# Designing an antibody Fv against a bacterial deaminase

Target, a bacterial deaminase: MSAPIGPYSPIVRAGSLVVTSGQLGILPSETGPVLVEGGTSAQLRQALANALELLSSEALRIEDVIKATVFLVDMSEFANVNEVWIEFFAGHRPARTAIGVSALPLGASIEIELWAVDPSESSI

Starting Fv, numbered sequentially along each chain: VH: EVQLVESGGGLVQPGGSLRLSCAASGFTFSDHWMHWVRQAPGKGLEWVAVVLPFNGITNYADSVKGRFTISADTSKNTAYLQMNSLRAEDTAVYYCSRGESLGTGGADYWGQGTLVTVSS VL: DIQMTQSPSSLSASVGDRVTITCRASQDVLIFFAWYQQKPGKAPKLLIYSATYLQSGVPSRFSGSRSGTDFTLTISSLQPEDFATYYCQQLNYNYRAVTFGQGTKVEIK

Co-folded model of the target and the binder:
């Protein structure tokens, strides 16, 4: 599970609502977190894996995700983002926002955050 | 109801070719990873190949790379395994299976299998 | 390539026993891991996915756990229908490659 790179919680639960912090395509190393090689697609694949590991720590799975936000430095990569997306989400379709940004932490090309609802705790 | 039905197995000589089919129904075929998994008599499970019909992305076990080709036809809701240059060690029951997602879903539906025997 | 070391290769147990089967991945696979049951002449059946999630329709006596690269399937009280071979499976999400363990045959004693 990736440690946070700043003063924040990687995941927070408020009742049935569970949200992740922004997730980057990073792996731990002896000198701190490092971005995976392979560009936007590789970074997204790793960021989704990291986000799903966080959700698993709250006993949630990809099908519990209701909203995703995608922060992308180079919007020409949007088709590549969609290809990796279907690989992970398959037939599940959370609401999604994708926006272009000028820069991301650690020089990343993509960042995601996920919002999930715990079906065992839903009171809304 | 989700169903997967394999067909195309049979007896073939070493060096020969065979094409397996996996007819799928009861779900949106293009949205799900489709795998082939084989089991030699008295042995364990061995993953063979995967395809995502939505975009045609594939991968293969090292043991079959260059000899086997997995594909999908979304108009027929069918995955295929073209097996060329068959060897005796390819003798197995071949299962097709459906995965929900790359990392969090297992293969939740399996066909009944089709036997491939490679023998002189 | 990720190697899966499953143990034991076989075990004998009585109805009512607690059974534990383990798999170790040669690399960190996070939660991309599943357990299957297979009875003779039948296709495998998914028991546990995402390392710890019980598949719908699977009895609650089955459970999965993860500690780093070590994964465990537990049957809390073995039933007559549980005599089968069990396989672990990992997915390498970077390369879309799958590896199964060699299997554990659970036999009646």
């Amino acid at each position: 599970m990736s440690a946070p790179i700043g003063p924040y919680s990687p995941i927070v639960r408020a009742g049935s609502l569970v949200v992740t912090s922004g997730q980057l395509g990073i792996l731990p190393s002896e000198t701190g977190p490092v971005l995976v090689e392979g560009g936007t697609s590789a970074q997204l694949r790793q960021a989704l894996a990291n986000a799903l590991e966080l959700l698993s720590s709250e006993a949630l799975r990809i099908e519990d995700v209701i909203k995703a936000t995608v922060f992308l430095v180079d919007m020409s990569e949007f088709a590549n983002v969609n290809e990796v997306w279907i690989e992970f989400f398959a037939g599940h379709r959370p609401a999604r926002t994708a926006i272009g940004v000028s820069a991301l932490p650690l020089g990343a090309s993509i960042e995601i955050e996920l919002w999930a609802v715990d079906p065992s705790e839903s009171s809304i | 109801e989700v169903q997967l039905v394999e067909s195309g197995g049979g007896l073939v000589q070493p060096g020969g070719s065979l094409r397996l089919s996996c007819a799928a129904s009861g779900f949106t075929f293009s949205d799900h990873w489709m795998h082939w998994v084989r089991q030699a008599p008295g042995k364990g499970l061995e993953w063979v190949a995967v395809v995502l019909p939505f975009n045609g992305i594939t991968n293969y076990a090292d043991s079959v790379k260059g000899r086997f080709t997995i594909s999908a036809d979304t108009s027929k809701n069918t995955a295929y395994l073209q097996m060329n240059s068959l060897r005796a060690e390819d003798t197995a029951v071949y299962y097709c299976s459906r995965g929900e997602s790359l990392g969090t879903g297992g293969a939740d539906y399996w066909g009944q299998g089709t036997l491939v025997t490679v023998s002189s | 390539d990720i190697q899966m070391t499953q143990s034991p290769s076989s075990l004998s147990a009585s109805v009512g026993d607690r059974v534990t089967i383990t798999c170790r991945a040669s690399q960190d696979v996070l939660i991309f891991f599943a357990w299957y049951q297979q009875k003779p002449g039948k296709a495998p059946k998914l028991l546990i996915y995402s390392a710890t999630y019980l598949q719908s329709g699977v009895p609650s006596r089955f459970s999965g756990s993860r500690s780093g690269t070590d994964f465990t399937l537990t049957i809390s009280s073995l039933q007559p229908e549980d005599f089968a071979t069990y396989y672990c499976q990992q997915l390498n999400y970077n390369y879309r490659a799958v590896t199964f363990g060699q299997g554990t045959k659970v036999e009646i004693k």

All structures and outcomes here are computed predictions, not experimental measurements.

## Mutant 1

If we swap in heavy-chain Asp31→Asn and Phe54→His with light-chain Tyr93→Arg, does the binder hold the target any differently?

Prediction: Yes, it loses much of its hold.

In the parent sequence, Asp31 forms a salt bridge with target Arg93, Phe54 rests on target Ile86, and Tyr93 hydrogen-bonds to target Gln46. The mutant cannot be placed reliably, and losing any of these could be responsible.

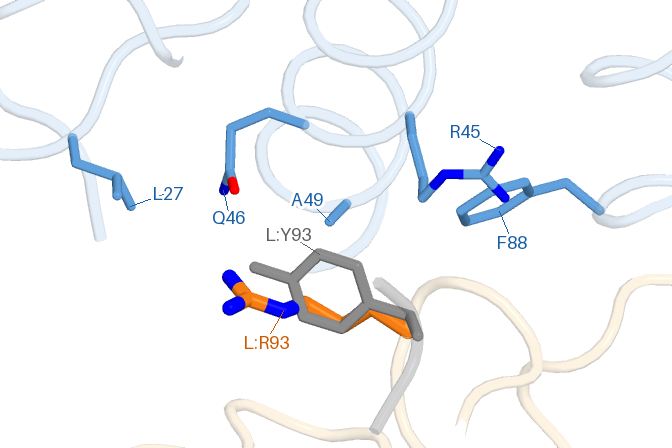
Light-chain Tyr93→Arg, overlaid on the parent pose, with the old side chain gray, the new one orange and target residues including Gln46 and Ala49 blue. Each close-up shows one of several predicted models, with close polar atoms joined by dashes; the description keeps to bonds found in a majority of the models.

## Mutant 2

How would binding shift if the binder took on light-chain Tyr53→Met?

Prediction: It would probably strengthen, so this becomes the parent sequence.

In CDR-L2, tyrosine lies along the target's Ala59–Arg61 loop and hydrogen-bonds to its backbone. Flexible, nonpolar methionine keeps only the packing against Ala59. Heavy-chain Leu52 and Ser101 also lose contact with target Glu87 and Phe88, so the contacts do not explain the gain.

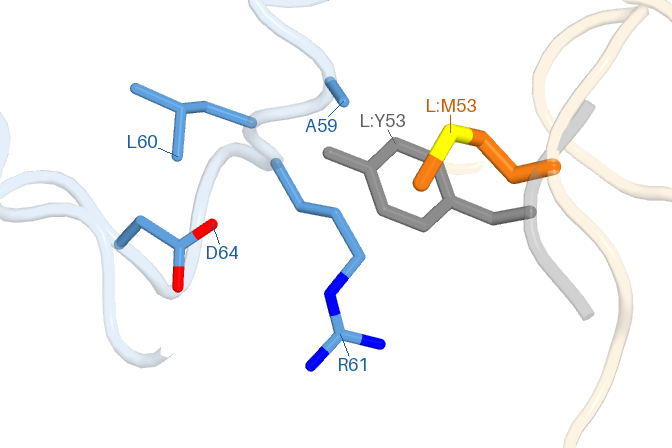
Light-chain Tyr53→Met beside target Ala59, Leu60 and Arg61.

## Mutant 3

Do heavy-chain His32→Tyr and Glu100→Lys with light-chain Met53→Tyr weaken or strengthen binding?

Prediction: They weaken it greatly.

Tyr32 reaches target Ala90 and Gly91, Lys100 removes a negative charge near target Glu63, and Tyr53 regains its hydrogen bonds. However, light-chain Leu30 and Phe32 lose contact with target Ala49 and Phe88, respectively. That nonpolar packing may matter more than the additions.

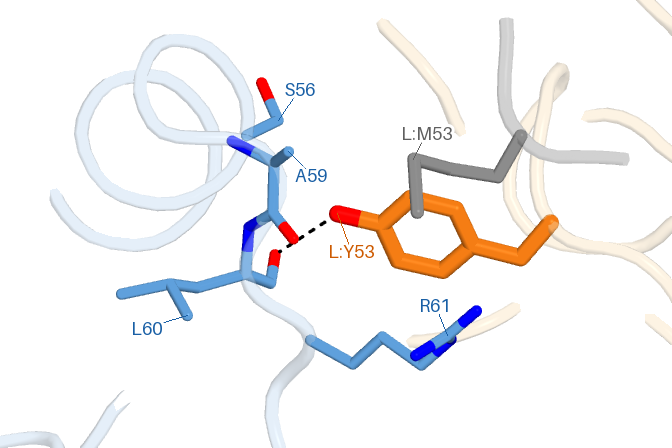
Light-chain Met53→Tyr beside target Ala59, Leu60 and Arg61.

## Mutant 4

Does heavy-chain Ile57→Asn with light-chain Tyr93→Phe and Asn94→Glu strengthen the binder's hold?

Prediction: No, binding gets weaker.

Lacking a hydroxyl, Phe93 gives up the hydrogen bond to target Gln46 and settles against target Arg45 and Phe88. Positions 57 and 94 make at most glancing contact, so the lost bond is a plausible cause, though it is not tested alone.

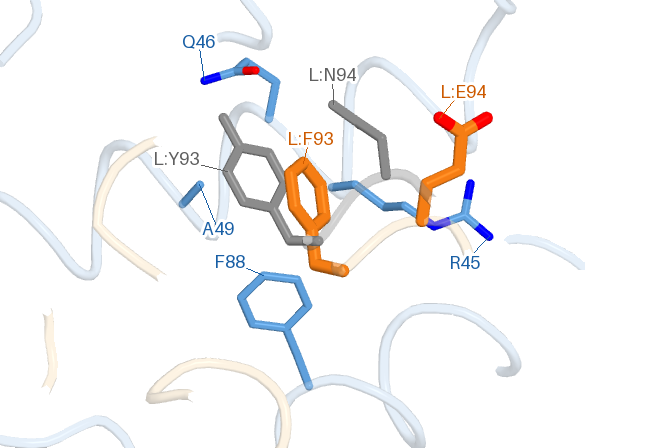
Light-chain Tyr93→Phe and Asn94→Glu near target Arg45, Gln46 and Phe88.

## Mutant 5

Up, down or flat: how does light-chain Phe32→His affect binding?

Prediction: Down, sharply.

This CDR-L1 phenylalanine sits against Ala49 and Phe88, both in target helices. The mutant has no dependable pose, which suggests that the smaller, more polar histidine ring suits this hydrophobic patch poorly.

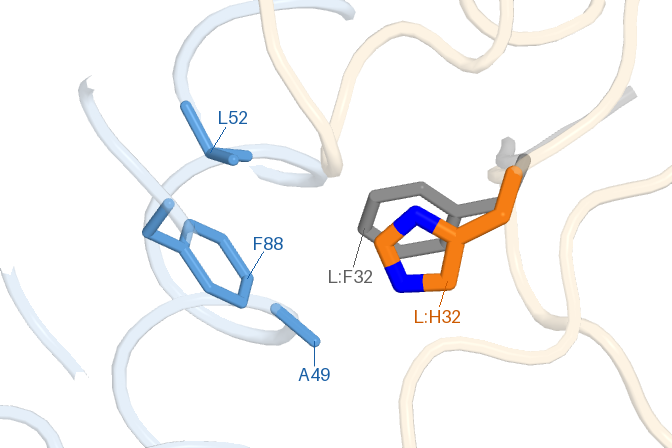
Light-chain Phe32→His near target Ala49, Leu52 and Phe88.

## Mutant 6

If we swap in heavy-chain Gly99→Ser with light-chain Val29→Ile and Met53→Tyr, does the hold change?

Prediction: Yes, it loosens greatly.

Met53 touches target Ala59, while Gly99 and Val29 have no stable target contact. Enlarging those two might distort their loops, but without a trustworthy pose the cause stays open.

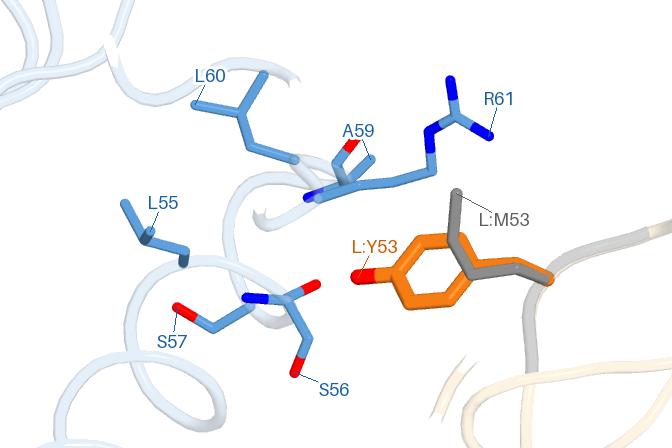
Light-chain Met53→Tyr, overlaid on the parent pose, near target Ala59, Leu60 and Arg61.

## Mutant 7

How would binding shift with heavy-chain Asp31→Ser and Gly103→Asp plus light-chain Leu30→Gly?

Prediction: It would likely weaken a great deal.

Serine cannot keep the salt bridge to target Arg93, and Gly30 has no side chain to cover target Ala49. Aspartate brings charge to where Gly103 grazes the target's hydrophobic Leu52 and Phe88. Each could hurt, but the mutant's placement is too uncertain to tell.

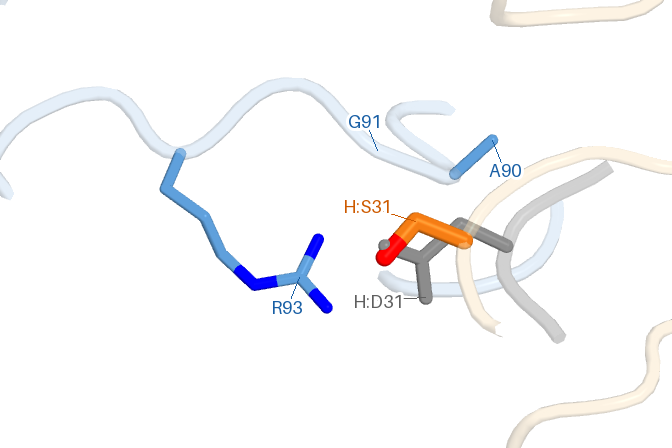
Heavy-chain Asp31→Ser near target Ala90, Gly91 and Arg93.

## Mutant 8

Does heavy-chain Leu102→Phe with light-chain Tyr49→Gln and Asn94→Met weaken or strengthen binding?

Prediction: It strengthens binding, and all three substitutions enter the parent sequence.

Where Asn94 only brushes target Arg45, the longer methionine packs against both Ala42 and Arg45. Phe102 loses leucine's backbone hydrogen bond to target Glu87 and most of its packing, while Gln49 scarcely reaches target Arg61, which light-chain Met53 now contacts. Met94 may offset these losses, though its effect is not isolated.

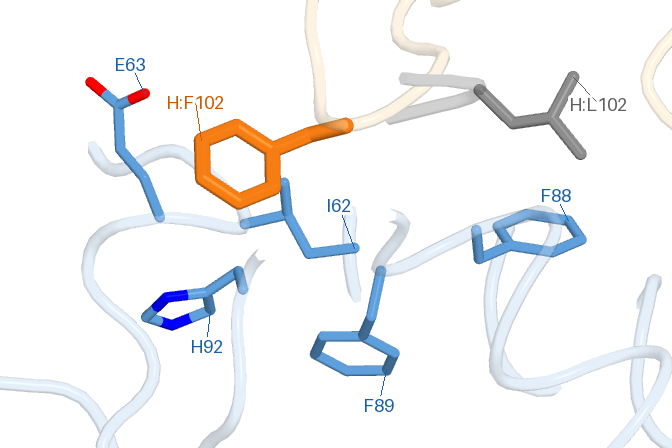
Heavy-chain Leu102→Phe near target Glu63 and Phe88, with the old binder overlaid on the new pose.

## Mutant 9

Does light-chain Ile31→Leu strengthen the binder's hold?

Prediction: No, binding gets much weaker.

Both isomers touch target Leu52 and Glu53. However, light-chain Leu30 comes off target Ala49 and Glu53, and light-chain Tyr93 loses its hydrogen bond to target Gln46. Isoleucine branches closer to the backbone, which may help position the surrounding residues.

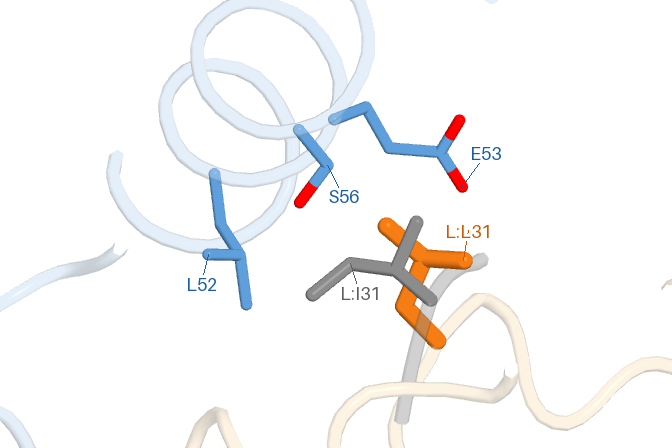
Light-chain Ile31→Leu beside target Leu52, Glu53 and Ser56.

## Mutant 10

Up, down or flat: how do heavy-chain Phe54→Tyr and Phe102→Leu with light-chain Gln49→Tyr affect binding?

Prediction: Up, making this the parent sequence.

The two reversions restore packing, Leu102 against target Glu87 and Phe88, and Tyr49 against target Arg61. Tyr54 keeps an aromatic ring on target Ile86. The recovered contacts plausibly help, but the new hydroxyl's contribution cannot be separated from theirs.

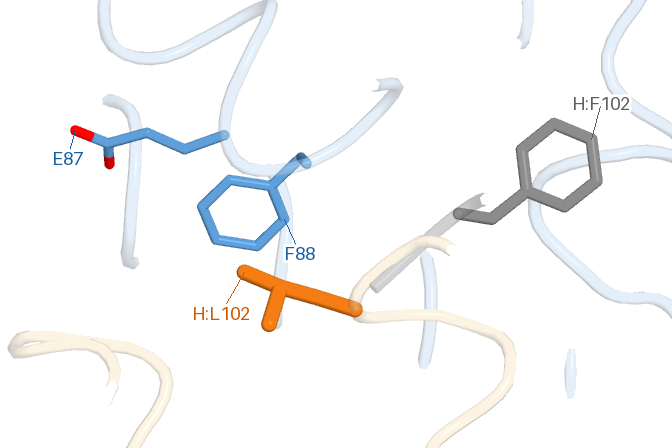
Heavy-chain Phe102→Leu near target Glu87 and Phe88, with the old binder overlaid on the new pose.

## Mutant 11

If we swap in light-chain Met53→Tyr alone, does the binder hold on any differently?

Prediction: Yes, it holds less well.

Tyrosine keeps the contact with target Ala59, adds one with Arg61 and hydrogen-bonds to the Leu60 backbone. As in mutant 2, the better-connected residue fares worse. Perhaps its bonding does not repay the cost of stripping water from polar groups.

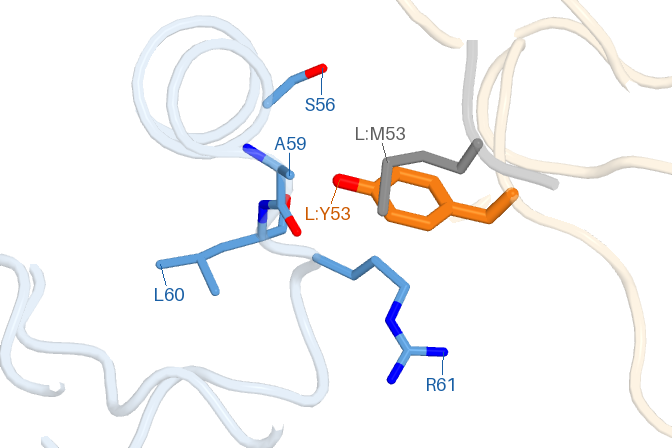
Light-chain Met53→Tyr near target Ser56, Ala59, Leu60 and Arg61.

## Mutant 12

How would binding shift with heavy-chain His32→Tyr plus light-chain Phe33→Leu and Met53→Tyr?

Prediction: It would likely weaken severely.

Tyr53 bonds to the backbone of target Ala59, and the other two positions have no lasting target contact before or after. Yet light-chain Phe32, Tyr93 and Met94 lose packing against target Phe88, Gln46 and Ala42, respectively, suggesting an indirect disturbance of the loops.

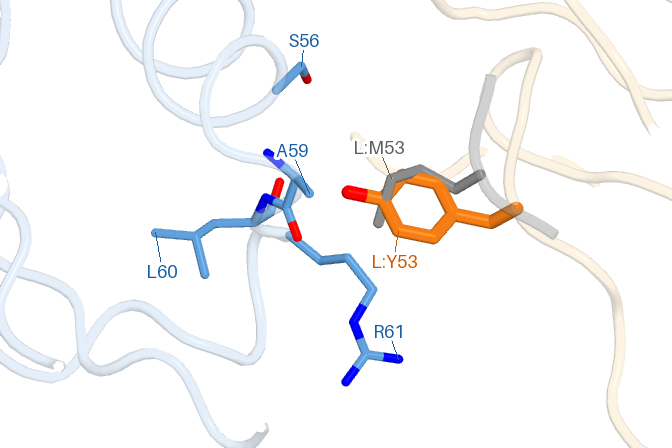
Light-chain Met53→Tyr alongside target Ala59, Leu60 and Arg61.

## Mutant 13

Does light-chain Arg96→Tyr weaken or strengthen binding?

Prediction: It weakens binding.

This CDR-L3 arginine forms a salt bridge with target Glu87 but lies near the target's positive Arg45. Tyrosine removes that repulsion and hydrogen-bonds to both. The salt bridge may be worth more, although light-chain Ile31 and heavy-chain Asp31 also lose some packing.

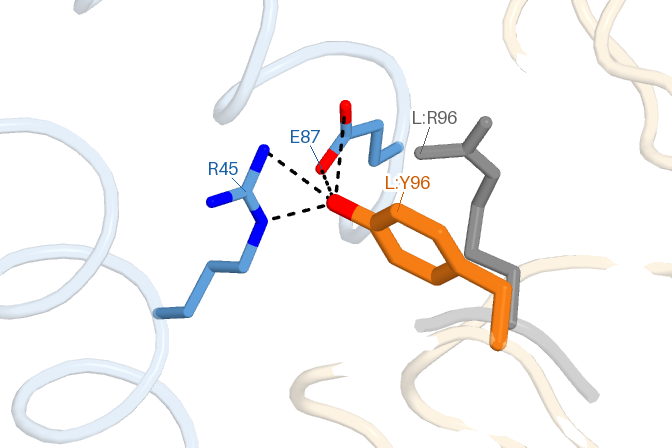
Light-chain Arg96→Tyr beside target Arg45 and Glu87.

## Mutant 14

Does light-chain Tyr93→Gln strengthen the binder's hold?

Prediction: No, binding gets far weaker.

Tyrosine lies against target Gln46 and Ala49 while hydrogen-bonding to Gln46. Glutamine can form hydrogen bonds but has no ring, and no convincing pose emerges. Together with mutants 1 and 4, this suggests that the site favors both ring and hydroxyl.

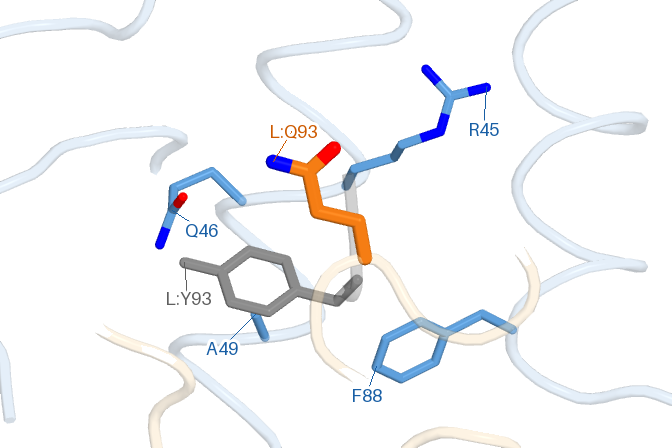
Light-chain Tyr93→Gln near target Arg45, Gln46 and Ala49.

## What this target wants

The best design is mutant 10: VH: EVQLVESGGGLVQPGGSLRLSCAASGFTFSDHWMHWVRQAPGKGLEWVAVVLPYNGITNYADSVKGRFTISADTSKNTAYLQMNSLRAEDTAVYYCSRGESLGTGGADYWGQGTLVTVSS VL: DIQMTQSPSSLSASVGDRVTITCRASQDVLIFFAWYQQKPGKAPKLLIYSATMLQSGVPSRFSGSRSGTDFTLTISSLQPEDFATYYCQQLNYMYRAVTFGQGTKVEIK

It carries heavy-chain Phe54→Tyr with light-chain Tyr53→Met and Asn94→Met, and is predicted to bind far better than the starting Fv.

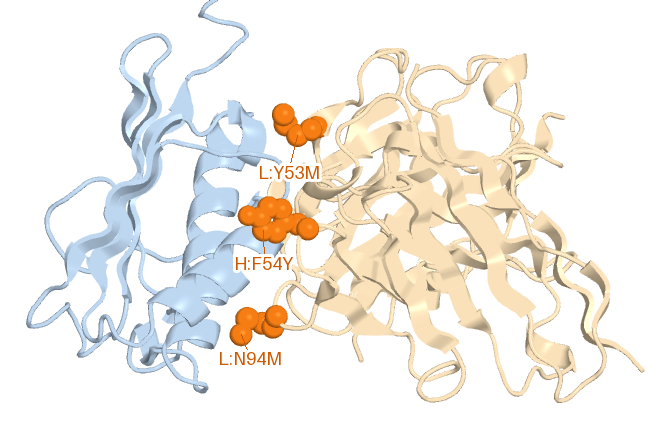
The final complex, with the target pale blue, the binder pale orange and the side chains that differ from the start as orange spheres.

The predictions favor hydrophobic cover for the target helices. Light-chain Leu30, Ile31 and Phe32 cover target Ala49, Leu52 and Phe88, while heavy-chain Trp33, Leu102 and an aromatic residue at 54 cover target Ile86 to Phe88. The favored polar anchors are light-chain Tyr93 on target Gln46, light-chain Arg96 on target Glu87 and, less certainly, heavy-chain Asp31 on target Arg93. Methionine is preferred to tyrosine at light-chain 53, and may also help at 94.

The predictions argue against putting a more polar ring at light-chain 32, changing the branching of light-chain Ile31, or giving up existing packing or a salt bridge merely to add hydrogen bonds.